An aspartate sits in a surface loop of our target, beside a helical patch of nonpolar and polar side chains. The target is a Bacteroidota protein containing the non-repeat region domain of UDP-3-O-[3-hydroxymyristoyl] glucosamine N-acyltransferase, and the binder is a nanobody.

Target sequence: MQLAQPISVKQAAEILNCTYKGDGEILINGINEIHKVTTGDLTFVDVPKYYVKALNSAATVILINQETDFPEGKALIISQEPFTDFNKLVNHFRSEEKPAKYSHWNKFRFGGWDKG

Starting nanobody: EVQLQASGGGFVQPGGSLRLSCAASGYTLGSYSVGWFRQAPGKEREFVSAIPRGDGSATYYADSVKGRFTISRDNSKNTVYLQMNSLRAEDTATYYCAPVVIANDRVLYDPDGYWGQGTQVTVSS

In silico complex, binder last:
């Protein structure tokens, strides 16, 4: 998802009540899963097997469940539950979008004709 | 995804030396921790050496190469090197370089990542 306004690593960490490593002024322009990331995106990883993929991806900020080294120009947000916190950020910024349009899309995306 | 390419392999007699190079296209290699790996025919790929990002002051070596191989980096040339001295027949392998992550003094790597073609080192009399 693309953010309407970029936020800093420091701001994202505050929303999540998490610590961060690296330059807290680095900007996050989007929030995406690892296979969709571009420069300026935040992504997450919670299994050490995938740390290398996440840290060397196009993502700029990695929400991760232990401190590691990381490439210059990137930052970490340290979270006990990266998947939960990733979804917390997504939901936080999704609620700032026009809700009616997104509510209709989410219903359609889940393949649901609601016969309700 | 960071794509690294190893080069500089060749044929050498036991006791000889070779220097391998690892380069990146379109990336600032100094921003990444880099590892060397090797794979002989019919064997699993094994760790050889790693160098942390930046100035590379805290290097790592497999026990089988410690004292004989030296990993280094020249960030002005965007290159990581593996100097291999006192080569033995058991060092014969295809050598690869790849980005790694250092966590708690362990070197982590992605076995399913980009490995490239590697560079062949053959040590025989």
């Amino acid at each position: 998802m693309q953010l309407a306004q970029p936020i800093s690593v420091k701001q994202a960490a505050e929303i999540l009540n998490c610590t961060y490593k690296g330059d807290g002024e680095i900007l996050i322009n989007g929030i995406n899963e690892i296979h969709k990331v571009t420069t300026g995106d935040l992504t997450f990883v919670d299994v050490p097997k995938y740390y290398v993929k996440a840290l060397n991806s196009a993502a700029t900020v990695i929400l991760i469940n232990q401190e590691t080294d990381f490439p210059e120009g990137k930052a970490l947000i340290i979270s006990q539950e990266p998947f939960t916190d990733f979804n917390k950020l997504v939901n936080h910024f999704r609620s700032e979008e026009k809700p009616a349009k997104y509510s209709h899309w989410n219903k359609f995306r889940f393949g649901g004709w609601d016969k309700g | 995804e960071v794509q690294l390419q190893a080069s500089g392999g060749g044929f050498v007699q036991p006791g000889g030396s070779l220097r391998l190079s690892c380069a990146a296209s379109g990336y600032t290699l100094g921003s990444y921790s880099v590892g060397w790996f090797r794979q002989a025919p019919g064997k699993e790929r094994e760790f050889v050496s790693a160098i942390p990002r930046g100035d590379g002051s805290a290097t790592y070596y497999a026990d089988s190469v410690k004292g004989r191989f030296t990993i280094s980096r020249d960030n002005s040339k965007n290159t990581v090197y593996l100097q291999m001295n006192s080569l033995r027949a058991e060092d014969t392998a295809t050598y690869y370089c790849a980005p790694v992550v250092i966590a708690n003094d362990r070197v982590l790597y992605d076995p399913d990542g980009y490995w490239g073609q590697g560079t062949q080192v053959t040590v025989s009399s």

All structures here are computer models, and all outcomes are predicted from them, not measured. Numbering runs sequentially along each chain, with no antibody scheme. Every mutation is in the binder and is applied to the incumbent, the best design so far. The first incumbent is the starting nanobody, which cannot be placed reliably on the target.

Q: Binder R53 in CDR2 and L108 in CDR3 have no dependable contacts. If we introduce R53W and L108V, should we expect improvement?

A: Yes, a large one, and this variant becomes the incumbent. W53 rests against target D69, F70 and E72 and hydrogen-bonds to the F70 backbone, while V108 meets target P48 and Y51. Both plausibly bury nonpolar surface, so the credit cannot be divided.

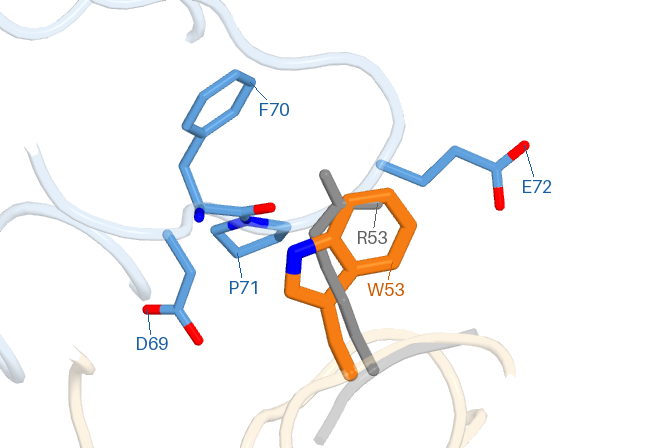
R53W beside target D69, F70, P71 and E72, with the old side chain gray, the new one orange and target residues blue. These views use one predicted model apiece and draw its polar contacts as dashes; the discussion ignores those that don't recur across predictions.

Q: In CDR3, V101 nestles among target Y51, V52, L55 and T68, and V108 touches target P48 and Y51. Should V101L with V108F be avoided?

A: Yes, predicted binding drops sharply. No convincing pose remains, perhaps because one or both larger side chains crowd the helical patch.

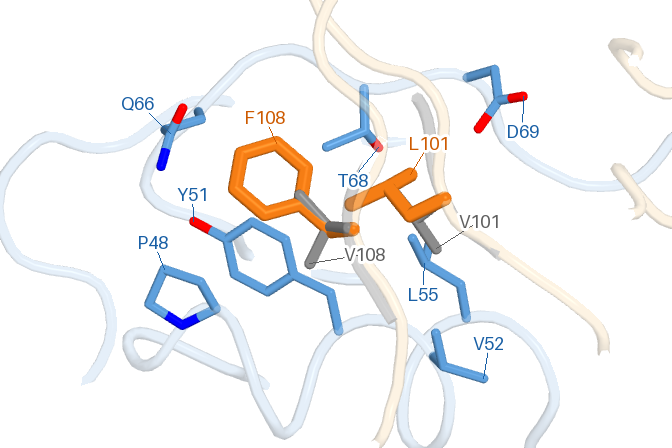
V101L and V108F overlaid on the earlier pose, near target P48, Y51, V52, L55 and T68.

Q: Binder P52 in CDR2 grazes target D69, and A103 in CDR3 brushes target Q66, E67 and T68. Is predicted binding lost with P52N and A103W?

A: Yes, it declines steeply, leaving no trustworthy pose. Tryptophan may be too bulky against the target loop, though P52N could contribute.

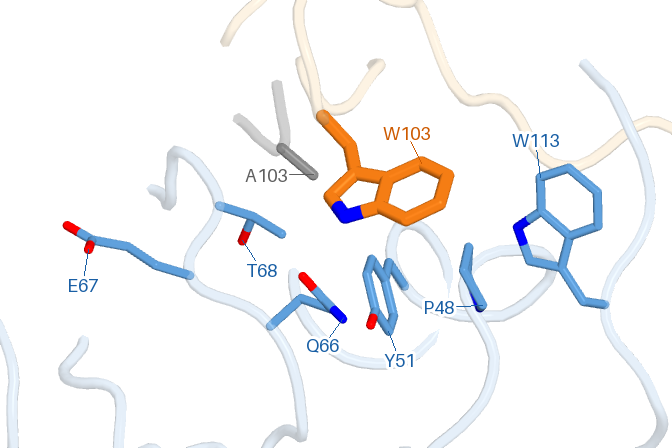
A103W near target Y51, Q66, E67 and T68.

Q: Binder P52 skims target D69, while D110 in CDR3 lightly touches target K49 and V52. Do P52M and D110E leave predicted binding intact?

A: No, they impair it severely. M52 presses on target D69, E110 adds a faint contact with target K53, and the binder shifts. These contacts do not explain the decline.

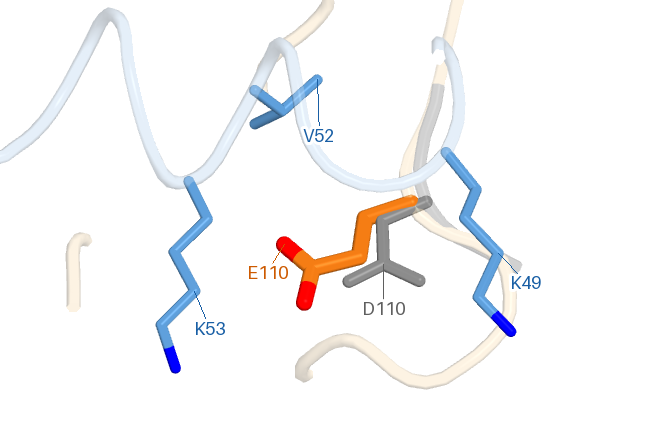
D110E near target K49, V52 and K53.

Q: Binder S31 in CDR1 just reaches target P71, and A103 brushes target Q66, E67 and T68. If we introduce S31R and A103V, should we expect improvement?

A: No, expect a large decline. R31 only grazes target P71 and E72. V103 settles against target Y51, Q66 and T68, while binder N104 loses its hydrogen bond to target Q66. Either mutation might carry the cost.

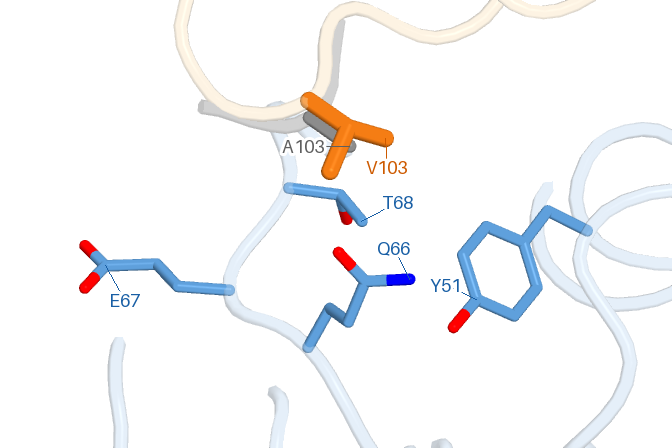
A103V near target Y51, Q66, E67 and T68.

Q: Binder V101 sits among target Y51, V52, L55 and T68, and D110 skims target K49 and V52. Should V101W with D110E be avoided?

A: Yes, modelled binding falls heavily and the placement becomes unreliable. Tryptophan may overfill the valine's niche, although D110E has now accompanied two declines.

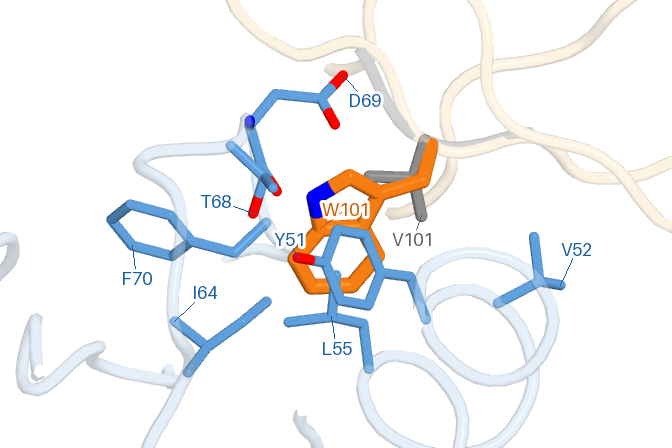
V101W overlaid on the earlier pose, near target Y51, V52, L55 and T68.

Q: Binder W53 lies against target D69, F70 and E72, bonding to the F70 backbone, and Y109 in CDR3 grazes target K49 and V52. Is predicted binding lost with W53R and Y109L?

A: Yes, it declines greatly. With no credible pose, we cannot tell which aromatic ring is missed.

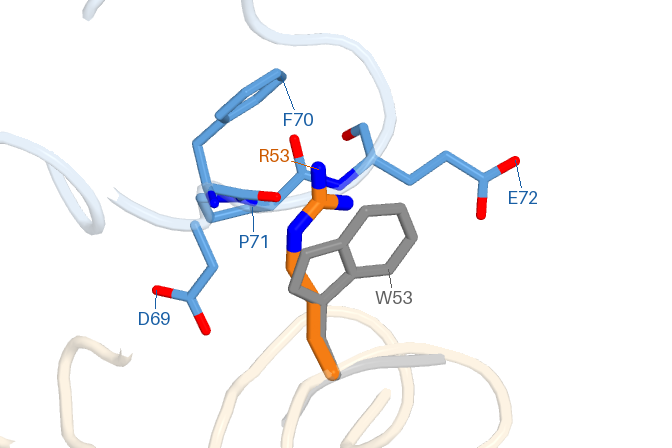
W53R overlaid on the earlier pose, near target D69, F70, P71 and E72.

Q: The incumbent's W53 still holds those contacts, and its A103 still brushes target Q66, E67 and T68. Do W53R and A103V leave predicted binding intact?

A: Yes, and they improve it, giving a new incumbent. R53 lies along target D69, F70 and P71, keeps the F70 backbone bond and forms a salt bridge with D69. V103 fits against target Y51, Q66 and T68, again at the expense of binder N104's hydrogen bond.

Charge pairing and fuller packing may explain the gain. Each mutation fared badly with another partner, which casts suspicion on S31R and Y109L without isolating either.

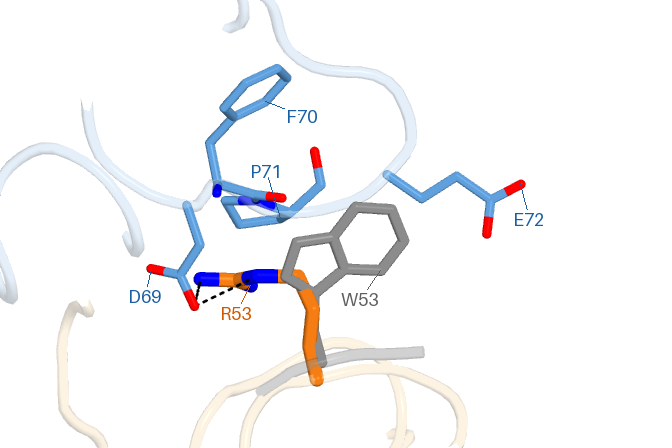
W53R near target D69, F70, P71 and E72.

Q: Binder P52 now lacks a steady contact, while I102 in CDR3 leans on target D69 and hydrogen-bonds to it through its own backbone. If we introduce P52S and I102L, should we expect improvement?

A: Yes, improvement is expected, and both mutations are carried forward. S52 makes no lasting contact and L102 keeps the same interactions, so the contacts leave this gain unexplained.

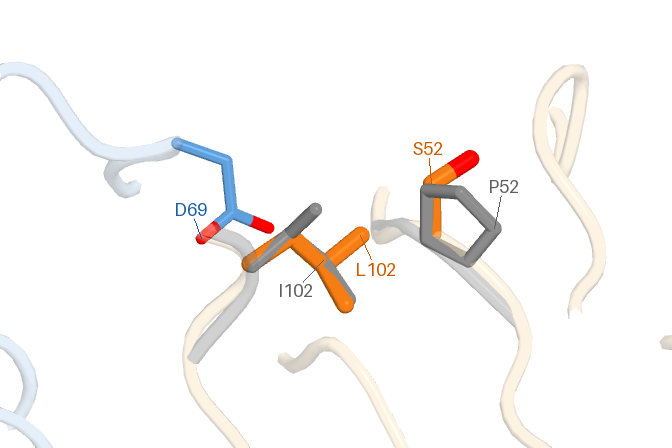
I102L and P52S near target D69, with the old binder overlaid on the new pose.

Q: In CDR3, N104 just reaches target E67, and P111 skims target K49. Should N104K with P111E be avoided?

A: Not necessarily; the pair is predicted to be neutral, and the incumbent stays. Although the charges look complementary, neither new side chain engages the target steadily, perhaps because both remain in water.

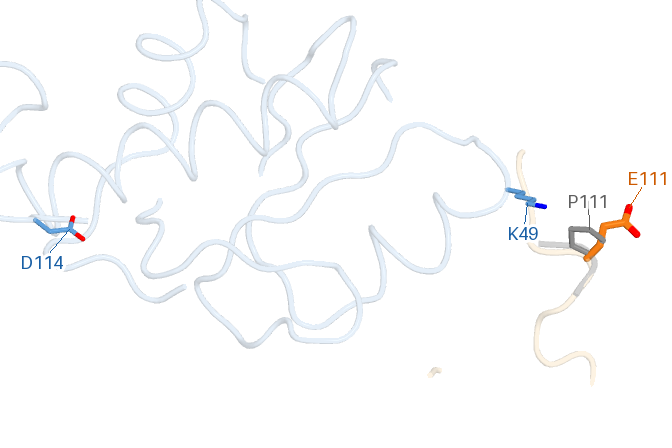
P111E with target K49 and D114.

Q: Binder Y32 in CDR1 rests on target N56, and V103 on target Y51, Q66 and T68. Is predicted binding lost with Y32N and V103F?

A: Yes, it drops sharply, with no dependable pose. As with tryptophan, a ring at binder position 103 may be too large, though losing the ring at 32 could also matter.

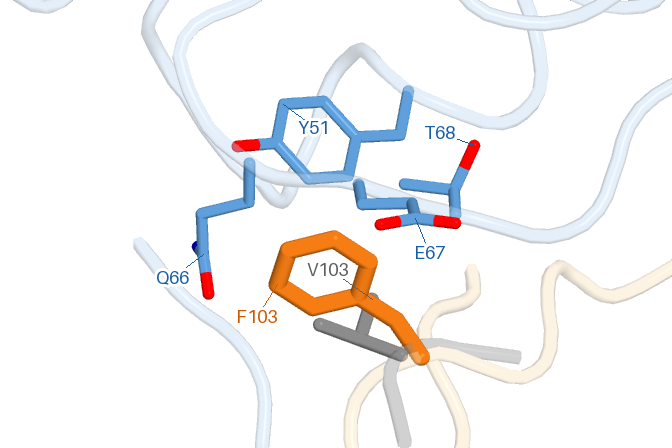
V103F overlaid on the earlier pose, near target Y51, Q66, E67 and T68.

Q: Binder L102 holds target D69 through packing and backbone hydrogen bonds, and V108 sits against target P48. Do the reversions L102I and V108L leave predicted binding intact?

A: No, they impair it greatly, and the pose becomes uncertain. Earlier incumbents docked with I102, so the longer side chain at 108 is the likelier cause.

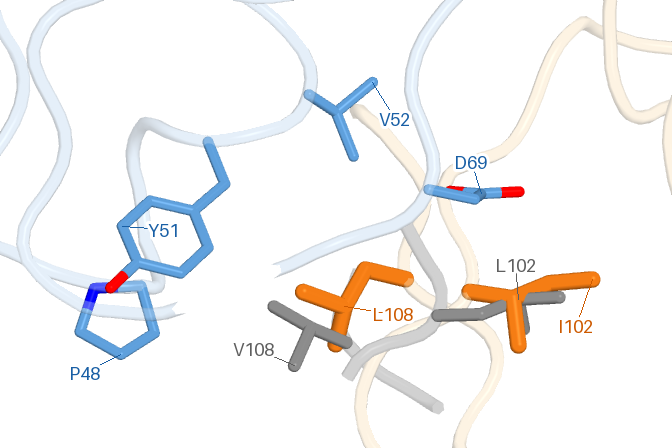
L102I and V108L near target P48, Y51, V52 and D69.

Q: In CDR3, P99 presses on target V52, and V108 on target P48. If we introduce P99D and V108G, should we expect improvement?

A: No, expect a steep decline. No reliable pose emerges. Aspartate puts charge beside a nonpolar partner and glycine removes a packing side chain, so either could be responsible.

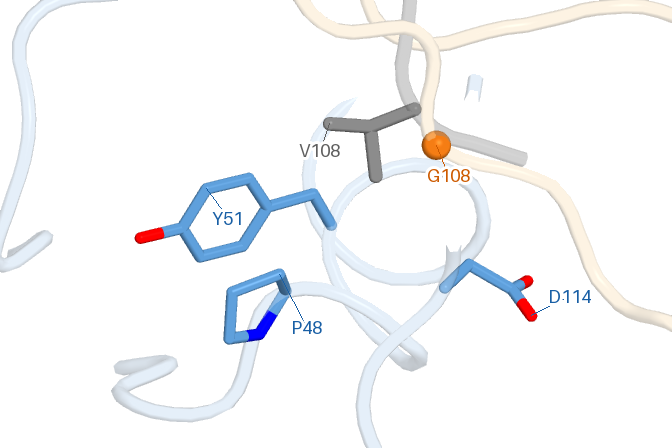
V108G overlaid on the earlier pose, near target P48, Y51 and D114.

Q: Binder S33 in CDR1 hydrogen-bonds to target D69, and P99 meets target V52. Should S33Y with P99Y be avoided?

A: Yes, computed binding is far worse, and the variant finds no convincing placement. The tyrosines probably need more room than these compact positions offer.

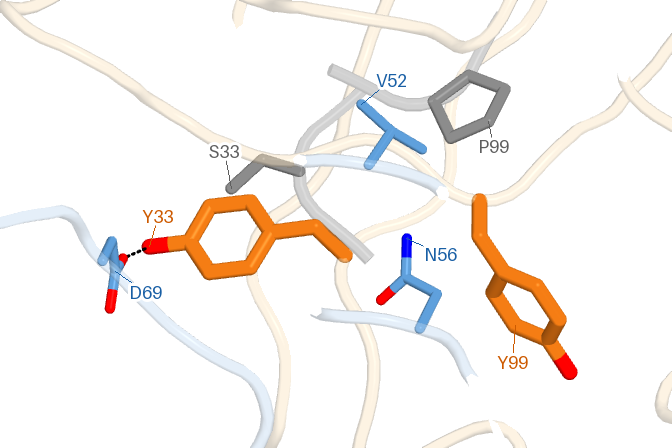
P99Y and S33Y near target V52, N56 and D69.

Q: Binder Y32 lies on target N56, while L102 touches and hydrogen-bonds to target D69. Is predicted binding lost with Y32F and L102F?

A: No, it is roughly preserved, and the incumbent stays. Both phenylalanines keep those contacts, though binder V103 loses its packing with target T68. The hydroxyl at 32 seems dispensable, and backbone bonds at 102 appear to tolerate different side chains.

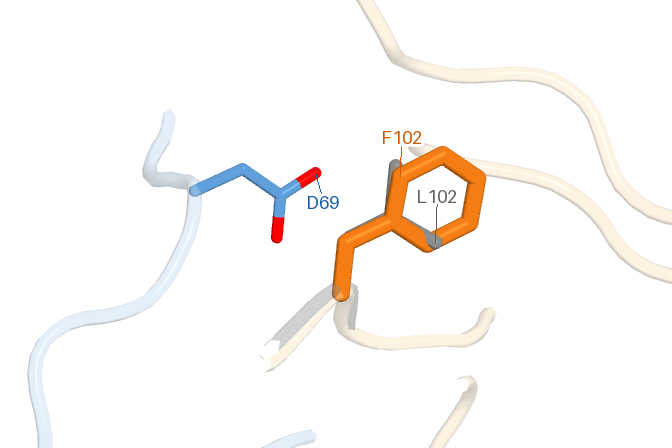
L102F beside target D69.

Q: Binder R53 forms a salt bridge with target D69 and lies along target F70 and P71, while L102 also holds that aspartate. Do R53N and L102I leave predicted binding intact?

A: No, they impair it severely. N53 hydrogen-bonds to the target F70 backbone but gives up the salt bridge and packing. I102 keeps the contacts at its position, and binder S31 gains packing with target P71. Losing arginine is the likelier cause, although L102I may contribute.

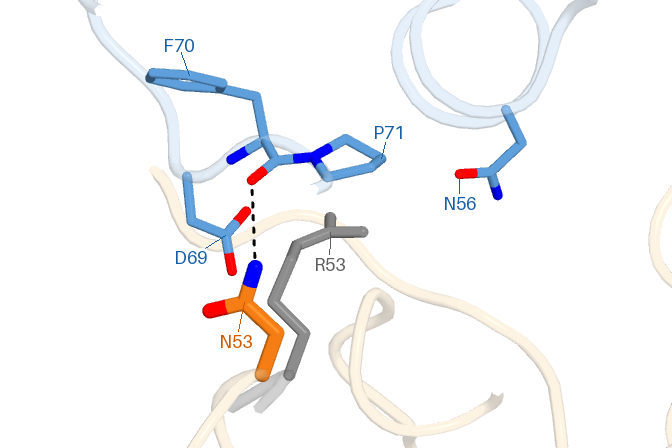
R53N near target N56, D69, F70 and P71.

The best design overall carries P52S, I102L, A103V and L108V. It has a confidently modelled interface and is predicted to bind far better than the start.

Final nanobody: EVQLQASGGGFVQPGGSLRLSCAASGYTLGSYSVGWFRQAPGKEREFVSAISRGDGSATYYADSVKGRFTISRDNSKNTVYLQMNSLRAEDTATYYCAPVVLVNDRVVYDPDGYWGQGTQVTVSS

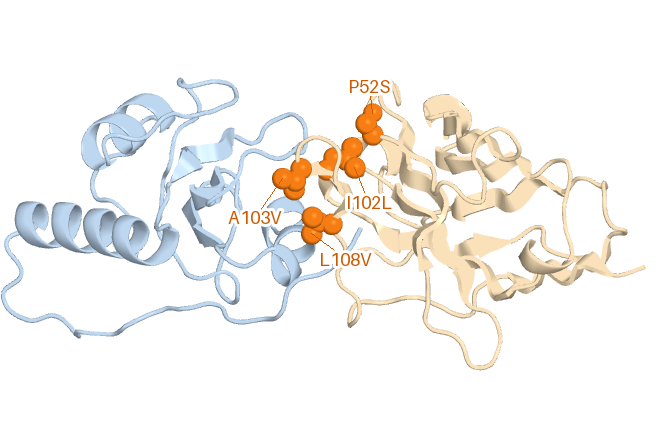
The whole final complex, with the target pale blue, the binder pale orange and side chains that differ from the start as orange spheres.

The predictions favor a binder that surrounds target D69 with a hydrogen bond from S33, a salt bridge from R53 and backbone bonds from position 102. Tryptophan can also serve at 53, and leucine or phenylalanine suits 102. Against the helical patch and neighboring loop, they favor compact nonpolar binder residues: proline at 99 and valines at 101, 103 and 108. An aromatic ring at binder position 32 covers target N56, and binder D112 forms a salt bridge with target K49.

The predictions disfavor variants that enlarge those valines, strip 108 to glycine, put asparagine at 53, add bulk at 33 or 99, or place charge at 99. Because the mutations came in pairs, each of these preferences remains an inference.